Side-chain replacements in a minibinder directed at a fungal HPt domain

The target was an HPt domain-containing protein from Eurotiomycetidae, with the sequence: MSHLAYQPHTSIRRSPSSSSNMPPIATPSTTDDSTPDLSTLGDHVEQTTFEQILEMDDDDASREFSKSIVYGFFDQAETTFREMEDAISAKDIKEVTQLGHFLKGSSATLGLTKVKEACEKIQHIGACIDDSGTVEEPDLNSSLTSIKKTLGDVKRDYNDIVTRFKKFYGEKA

The starting design was a helical minibinder of 73 residues: SEEIERFLEKLEKRLERNIKFLDRLIERVEREAEEEGLTEEEIEQDLRYIGLILEGFIDDIERVIERFIKKLQ

Backbone model:
Amino acid sequence: MSHLAYQPHTSIRRSPSSSSNMPPIATPSTTDDSTPDLSTLGDHVEQTTFEQILEMDDDDASREFSKSIVYGFFDQAETTFREMEDAISAKDIKEVTQLGHFLKGSSATLGLTKVKEACEKIQHIGACIDDSGTVEEPDLNSSLTSIKKTLGDVKRDYNDIVTRFKKFYGEKA
Amino acid sequence: SEEIERFLEKLEKRLERNIKFLDRLIERVEREAEEEGLTEEEIEQDLRYIGLILEGFIDDIERVIERFIKKLQ
């Protein structure tokens, strides 16, 4: 009965993940009891943090609770992006910084590292202007330009995150 | 009945997990306020997000209860 003998399946385990040497697919079914495969979310999501949200789904294979938290974040993020754009157009650095704080907190809760880091950058730029009090126009415009670029970059990352989460939740349909 | 007791035990464990997660969020806000100082607006934004999370927990618990009640009918 050679099928117990050994199938080459083990060799697939070492599956040329040698790209950067992640041999054991390190996924030692670690998460063996149906832990969802977070690889589709890639480096957009810090795994330990987001798994805390997923645990609240418990027995629900459709993951309605975690999905509602994630999609609720999408609604809030899109509203916040629009408000940040309006604040930039109004040259309201204080407002854009406060909106950055909100999005940093909410993204950190879900483990969305790239969004969180972009929001930290926006807050840092805004804090520098606020600390100086009165700011000359060229410095203010330079800071607004940097914030606007950072916002553009994070919106692109965000769109990728949204696509990946839709696959994560909707591909089960 | 045994089904009701099992349901209540599951519900209690879920509530405990929700409370533990909320405690982590609140501790983060308290730590930020202590270490960095937060403006009133920043505190309001943190509380706004905590409120969104809490609403999600309440909705989930309501759905769990509704499903169980329907199962008894």

The site lay mainly on target helices. At one end were target M56 and F65, bordered by acidic D58 and E64, and at the other were target Q98, H101, F102 and K104, with S106 and T109 in between. The binder covered this surface with helices 1 and 2. All structures and affinity changes described here were computed, and none was tested by experiment.

Each step applied one or more replacements to the template, meaning the best design up to that point, and was compared with it. Replacements are always in the binder, as are residues not identified as the target's.

Step 1. G56L/D59K left predicted affinity essentially unchanged. In helix 2, G56 had only grazed target F65, whereas the leucine packed against target I69. Position 59 made no persistent contact as either aspartate or lysine. The new hydrophobic contact brought no net benefit in this pairing, and the starting design remained the template.

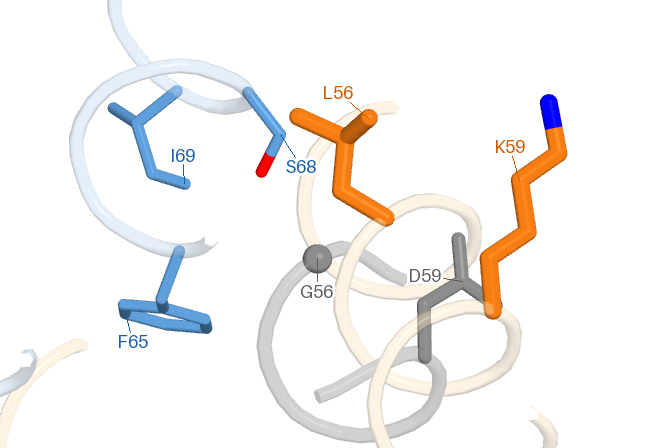
G56L/D59K near target F65, S68 and I69, with old side chains in gray, new ones in orange and target residues in blue. Dashes in these pictures mark polar contacts in a single prediction; the discussion ignores those that don't recur across predictions.

Step 2. With R24Q/E42K, predicted affinity fell sharply, and the binder could not be placed reliably on the target. R24 in helix 1 had hydrogen-bonded to target Q52, and E42 in helix 2 had rested against target H101. A shorter side chain at 24 or a reversed charge at 42 might have been responsible, but the two effects could not be separated.

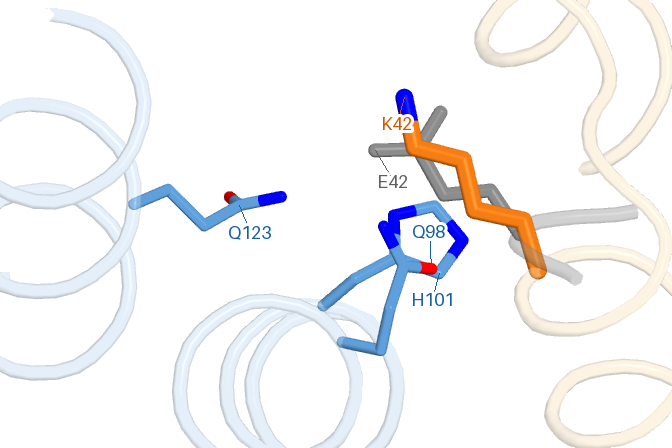
E42K with target Q98, H101 and Q123.

Step 3. R24Q/R28H also caused a large decrease in predicted affinity, leaving the binding mode uncertain. R28, one turn along helix 1 from R24, had lightly touched target G105 and T109. Both replacements exchanged a long cationic side chain for a shorter, largely neutral one. Its presence in both this step and step 2 cast suspicion on R24Q, although it was never tested alone.

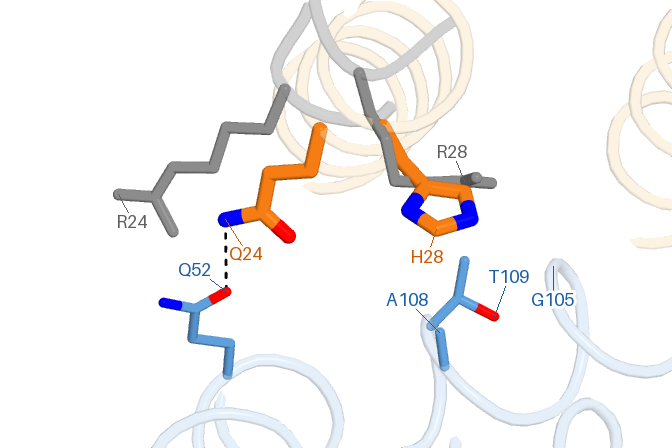
R24Q/R28H with target Q52, G105, A108 and T109.

Step 4. I53L/G56L increased predicted affinity and became the template. L56 again packed on target I69, while L53 kept the isoleucine's slight contact with target T109 and also brushed I69. Elsewhere, E41 gained a hydrogen bond to target Q98, and E32 lost its salt bridge to target K104. The two leucines may have covered the nonpolar I69 jointly, but since G56L had brought no gain alongside D59K, the credit belonged to the pair.

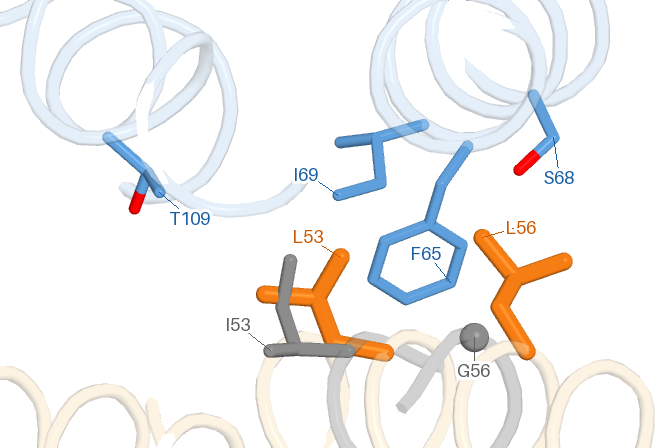
I53L/G56L with target F65, S68, I69 and T109.

Step 5. Predicted affinity decreased with L25V/E42M. L25 in helix 1 had packed on target T109, which the shorter valine scarcely reached. Methionine at 42 still lay against target H101, but the backbone hydrogen bond between the two residues disappeared. The binder shifted, and E41 came to pack on target Q98. Looser packing and the missing bond were both plausible causes.

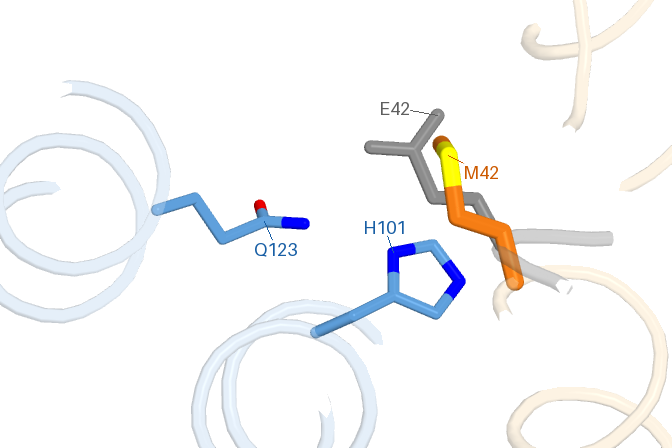
E42M with target H101 and Q123.

Step 6. L25K/Y49R lowered predicted affinity greatly and yielded no trustworthy model of the complex. Y49 in helix 2 had packed on target F102, S106 and T109, and L25 had met T109 from the other helix. Two positive charges thus replaced a leucine and an aromatic ring over an uncharged surface, where they would probably have been costly to bury.

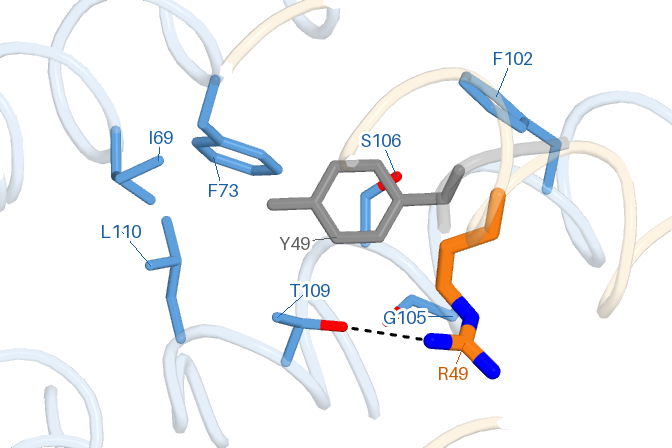
Y49R with target I69, F73, F102, G105, S106, T109 and L110.

Step 7. A decrease in predicted affinity followed I43K/D46N in helix 2. Neither residue at 43 had lasting contact with the target. D46 had both packed against and hydrogen-bonded to target H101, whereas asparagine made only marginal contact. The binder moved, and R28 lost a hydrogen bond that it made in this template to the backbone of target G105. A weaker hold on H101 was a likely explanation, though I43K could have acted indirectly.

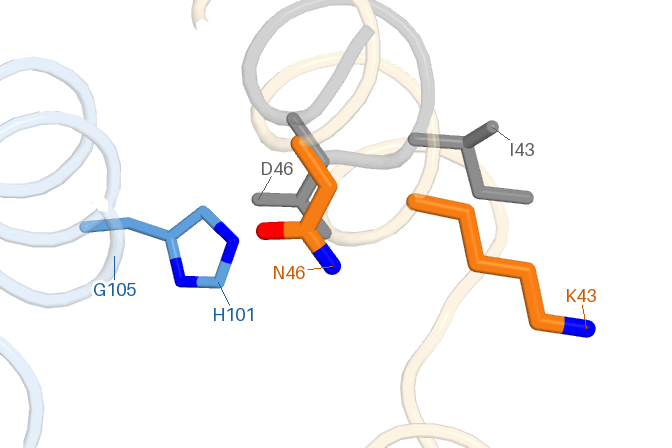
I43K/D46N with target H101 and G105.

Step 8. F21Y/E42L reduced predicted affinity. Tyrosine at 21 in helix 1 retained the phenylalanine's packing on target I53 and M56 but exchanged target Q52 for T109. L42 packed on target Q98 and H101, and E41 also packed on Q98, yet the backbone hydrogen bond between position 42 and H101 was lost, as in step 5. That loss, or a hydroxyl brought close to nonpolar residues, may have outweighed the added packing.

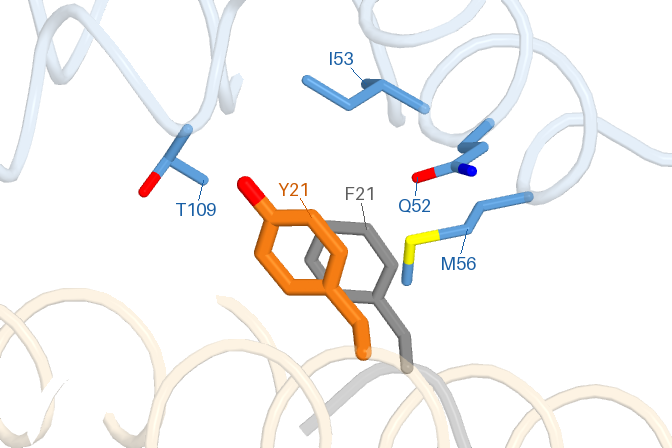
F21Y with target Q52, I53, M56 and T109.

Step 9. Predicted affinity rose with D60N/R63K, and both replacements were carried forward. In helix 2, N60 packed on target F65 as the aspartate had done. K63 formed a salt bridge with target E64, which R63 had not steadily contacted in the template. In helix 1, K10 gained a salt bridge to target D59, and R14 a hydrogen bond to the backbone of target M56. Removing a negative charge and forming new ion pairs plausibly suited this acidic region, although neither replacement was isolated.

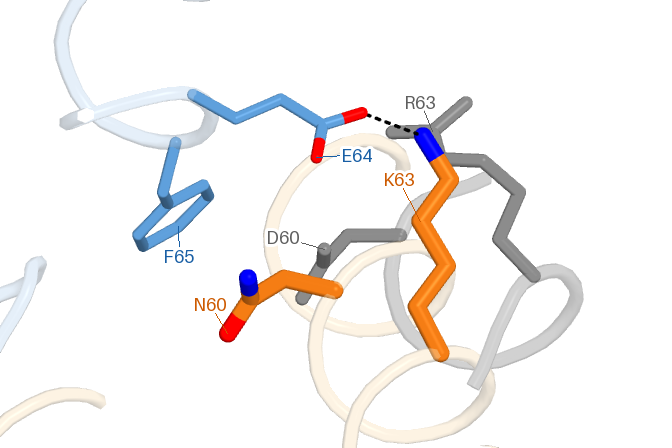
D60N/R63K with target E64 and F65.

Step 10. R14W alone produced a steep drop in predicted affinity. The arginine in helix 1 had packed on target D58 and formed a salt bridge with it. Tryptophan kept only the hydrogen bond to the backbone of target M56, and R17 ceased to pack on M56. The result suggested that a large neutral ring could not stand in for a positive charge beside the acidic loop.

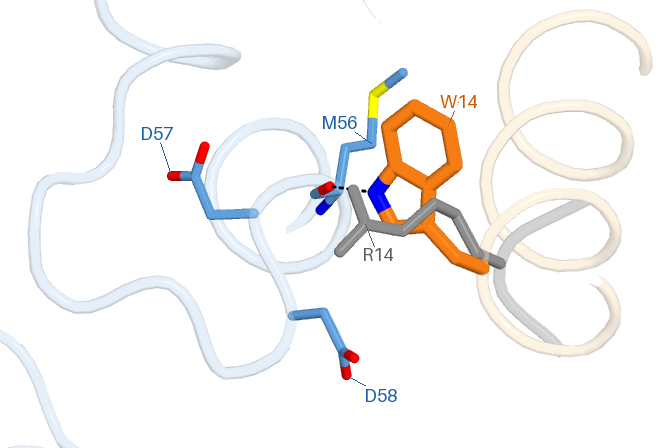
R14W with target M56, D57 and D58.

Step 11. L25F/R28E decreased predicted affinity. F25 packed on target G105 as well as T109, but E28 merely skimmed target A108, giving up the arginine's hydrogen bonds to T109 and the G105 backbone. Other contacts were redistributed: N18, R24 and E32 gained interactions, while R14, L38 and Y49 lost packing on target D58, H101 and T109, respectively. Glutamate cannot donate hydrogen bonds as arginine does, which probably mattered, though the bulkier F25 may also have disturbed the fit.

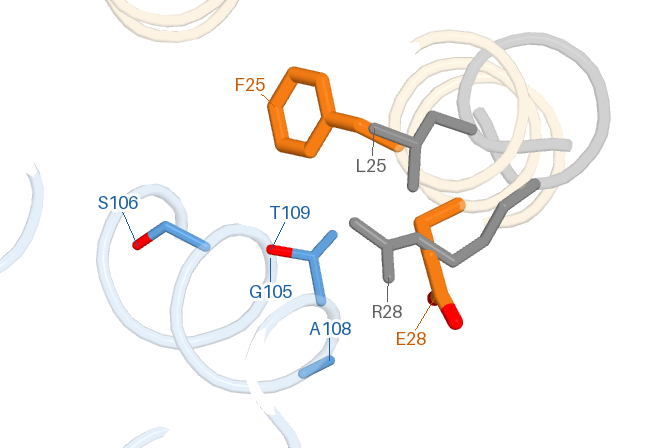
L25F/R28E with target G105, S106, A108 and T109.

Step 12. With R14F, predicted affinity decreased markedly. Phenylalanine made no contact with target D58 and only a faint one with target M56. R17 and F57 both lost their packing on M56, although N18 gained some. Two different aromatic residues had now removed the same salt bridge at a large cost, supporting the inference that position 14 needed its charge.

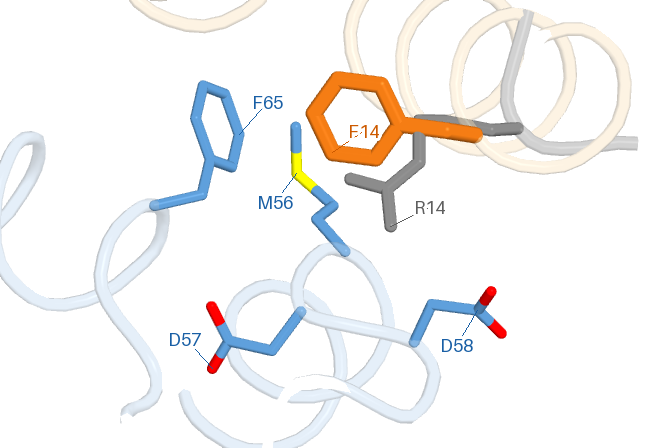
R14F with target M56, D57, D58 and F65.

Step 13. E41D/E42R brought a large loss of predicted affinity, with no dependable placement of the binder. At the start of helix 2, E41 had hydrogen-bonded to target Q98, and E42 had made packing and a backbone hydrogen bond with target H101. Aspartate may have been too short to reach Q98. Arginine echoed the charge reversal of step 2, hinting that a cation was unsuited to position 42, though both cases involved a second replacement.

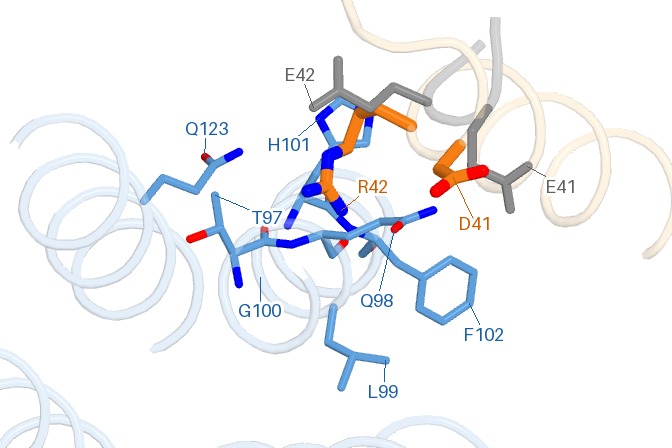
E41D/E42R laid onto the template's pose, with target Q98, H101, F102 and nearby residues.

Step 14. R17N lowered predicted affinity. From helix 1, the arginine had packed on target E55 and M56, hydrogen-bonded to the E55 backbone and formed a salt bridge with target D58. Asparagine offered only a hydrogen bond to D58. This remaining bond apparently could not make up for the lost length and charge.

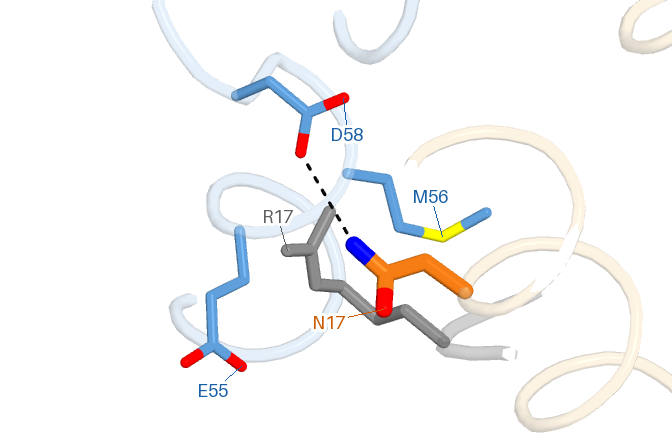
R17N with target E55, M56 and D58.

Step 15. D46H increased predicted affinity substantially and was adopted into the template. Like aspartate, histidine packed against and hydrogen-bonded to target H101. Around it in helix 2, E42 gained packing on target Q98, Q45 packed on target L99, and R48 formed a hydrogen bond to target T80. At the far end, the K10 salt bridge, the R14 bond to the target M56 backbone and the packing of R17 on target E55 were lost. The imidazole may have seated this end of helix 2 better by combining a flat ring with hydrogen bonding, which asparagine in step 7 had not done.

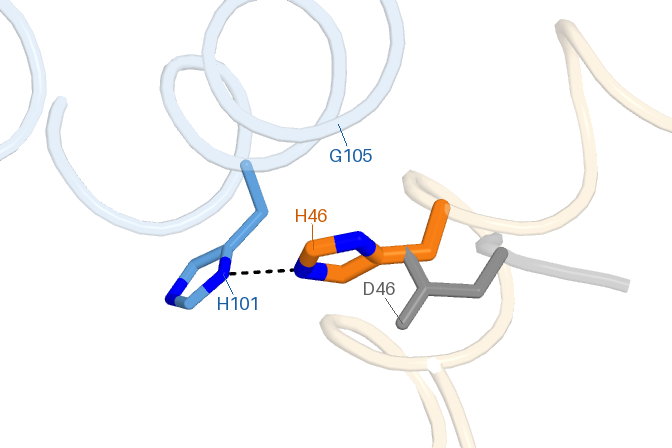
D46H with target H101 and G105.

Step 16. Predicted affinity dropped considerably with E41D/R48L. D41 hardly reached target Q98, on which glutamate had packed. L48 preserved packing on target F102 but could not hydrogen-bond to target T80. The binder shifted, bringing L52 onto F102, while E42 and Q45 lost their newly gained packing and Y49 lost a hydrogen bond to the backbone of target I69. Either shortened side chain could have loosened helix 2.

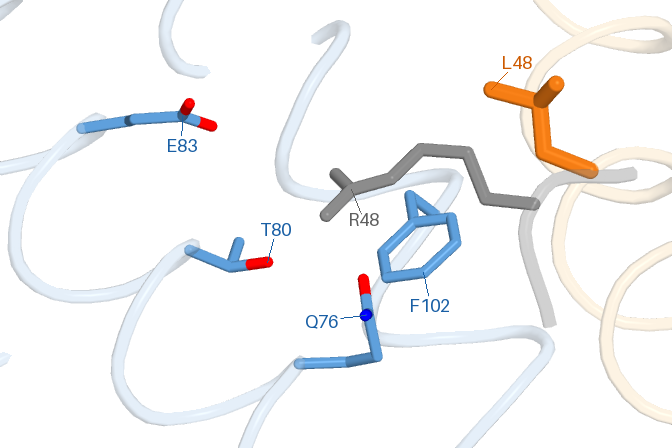
R48L with target Q76, T80, E83 and F102.

Step 17. E36L/L38N led to a severe decrease in predicted affinity and an unreliable model of the complex. E36, at the end of helix 1, had formed a salt bridge with target K104, which leucine could not supply. L38, in the loop between the helices, had only lightly contacted target H101, so any harm from asparagine might instead have come through the binder's own fold.

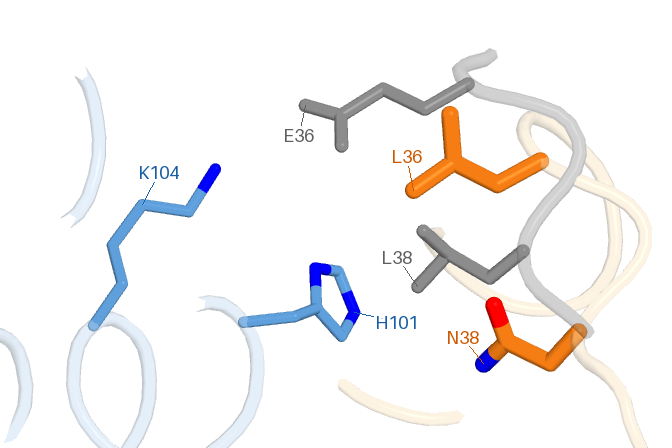
E36L/L38N with target H101 and K104.

Step 18. F57P decreased predicted affinity sharply, and no convincing binding mode emerged. F57 had packed on target M56 and F65. Proline removed that aromatic surface and, lacking a backbone amide hydrogen, probably also distorted helix 2. The step could not distinguish lost packing from damage to the helix.

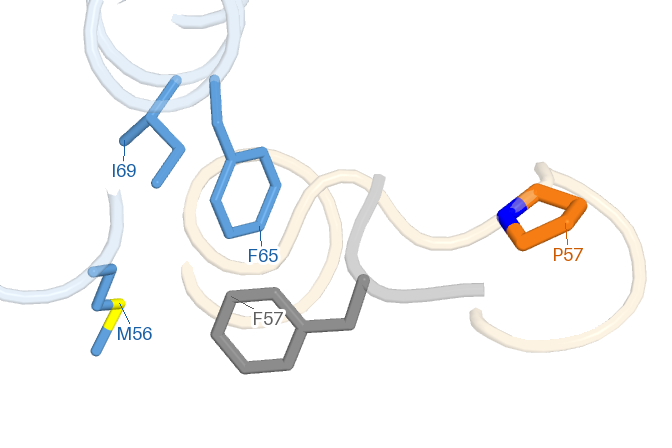
F57P laid onto the template's pose, with target M56, F65 and I69.

The best design overall was that of step 15, carrying D46H/I53L/G56L/D60N/R63K. Its interface was modelled with confidence, and its predicted affinity was far above that of the starting design. Its sequence was: SEEIERFLEKLEKRLERNIKFLDRLIERVEREAEEEGLTEEEIEQHLRYIGLLLELFIDNIEKVIERFIKKLQ

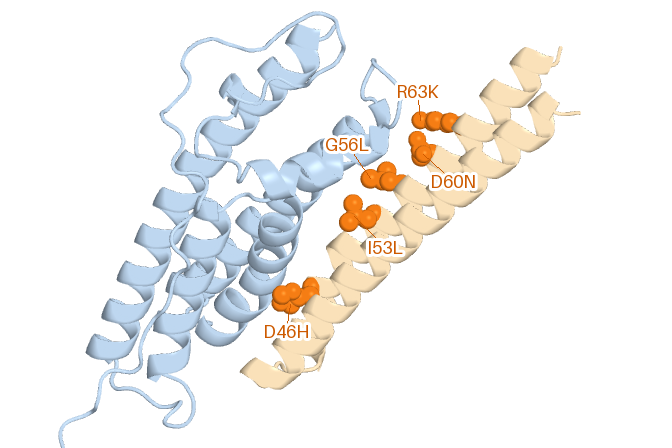
The final complex, with the target in pale blue, the binder in pale orange and side chains that differ from the start as orange spheres.

Taken together, the predictions favored a hydrophobic center flanked by well-matched polar contacts. In the center, F21 and F57 covered target M56, L25 met target T109, L53 and L56 lay on target I69, and Y49 packed among target F73, F102, S106, T109 and L110. At the acidic end, the preferred residues were long and cationic: R14 and R17 for target D58, with K63 and R67 for target E64 and a neutral N60 nearby. At the other end, the predictions favored histidine at 46 against target H101, glutamates at 41 and 42 along target Q98, and E36 opposite target K104. R28 and R48 supplied hydrogen bonds to target G105, T109 and T80.

The clearest changes to avoid, each predicted from a single replacement, were an aromatic residue at 14, asparagine at 17 and proline at 57. Paired replacements argued more tentatively against positive charges at 25, 42 and 49, shorter side chains at 24, 28, 41 and 48, and exchanging E36 or E42 for a hydrophobic residue.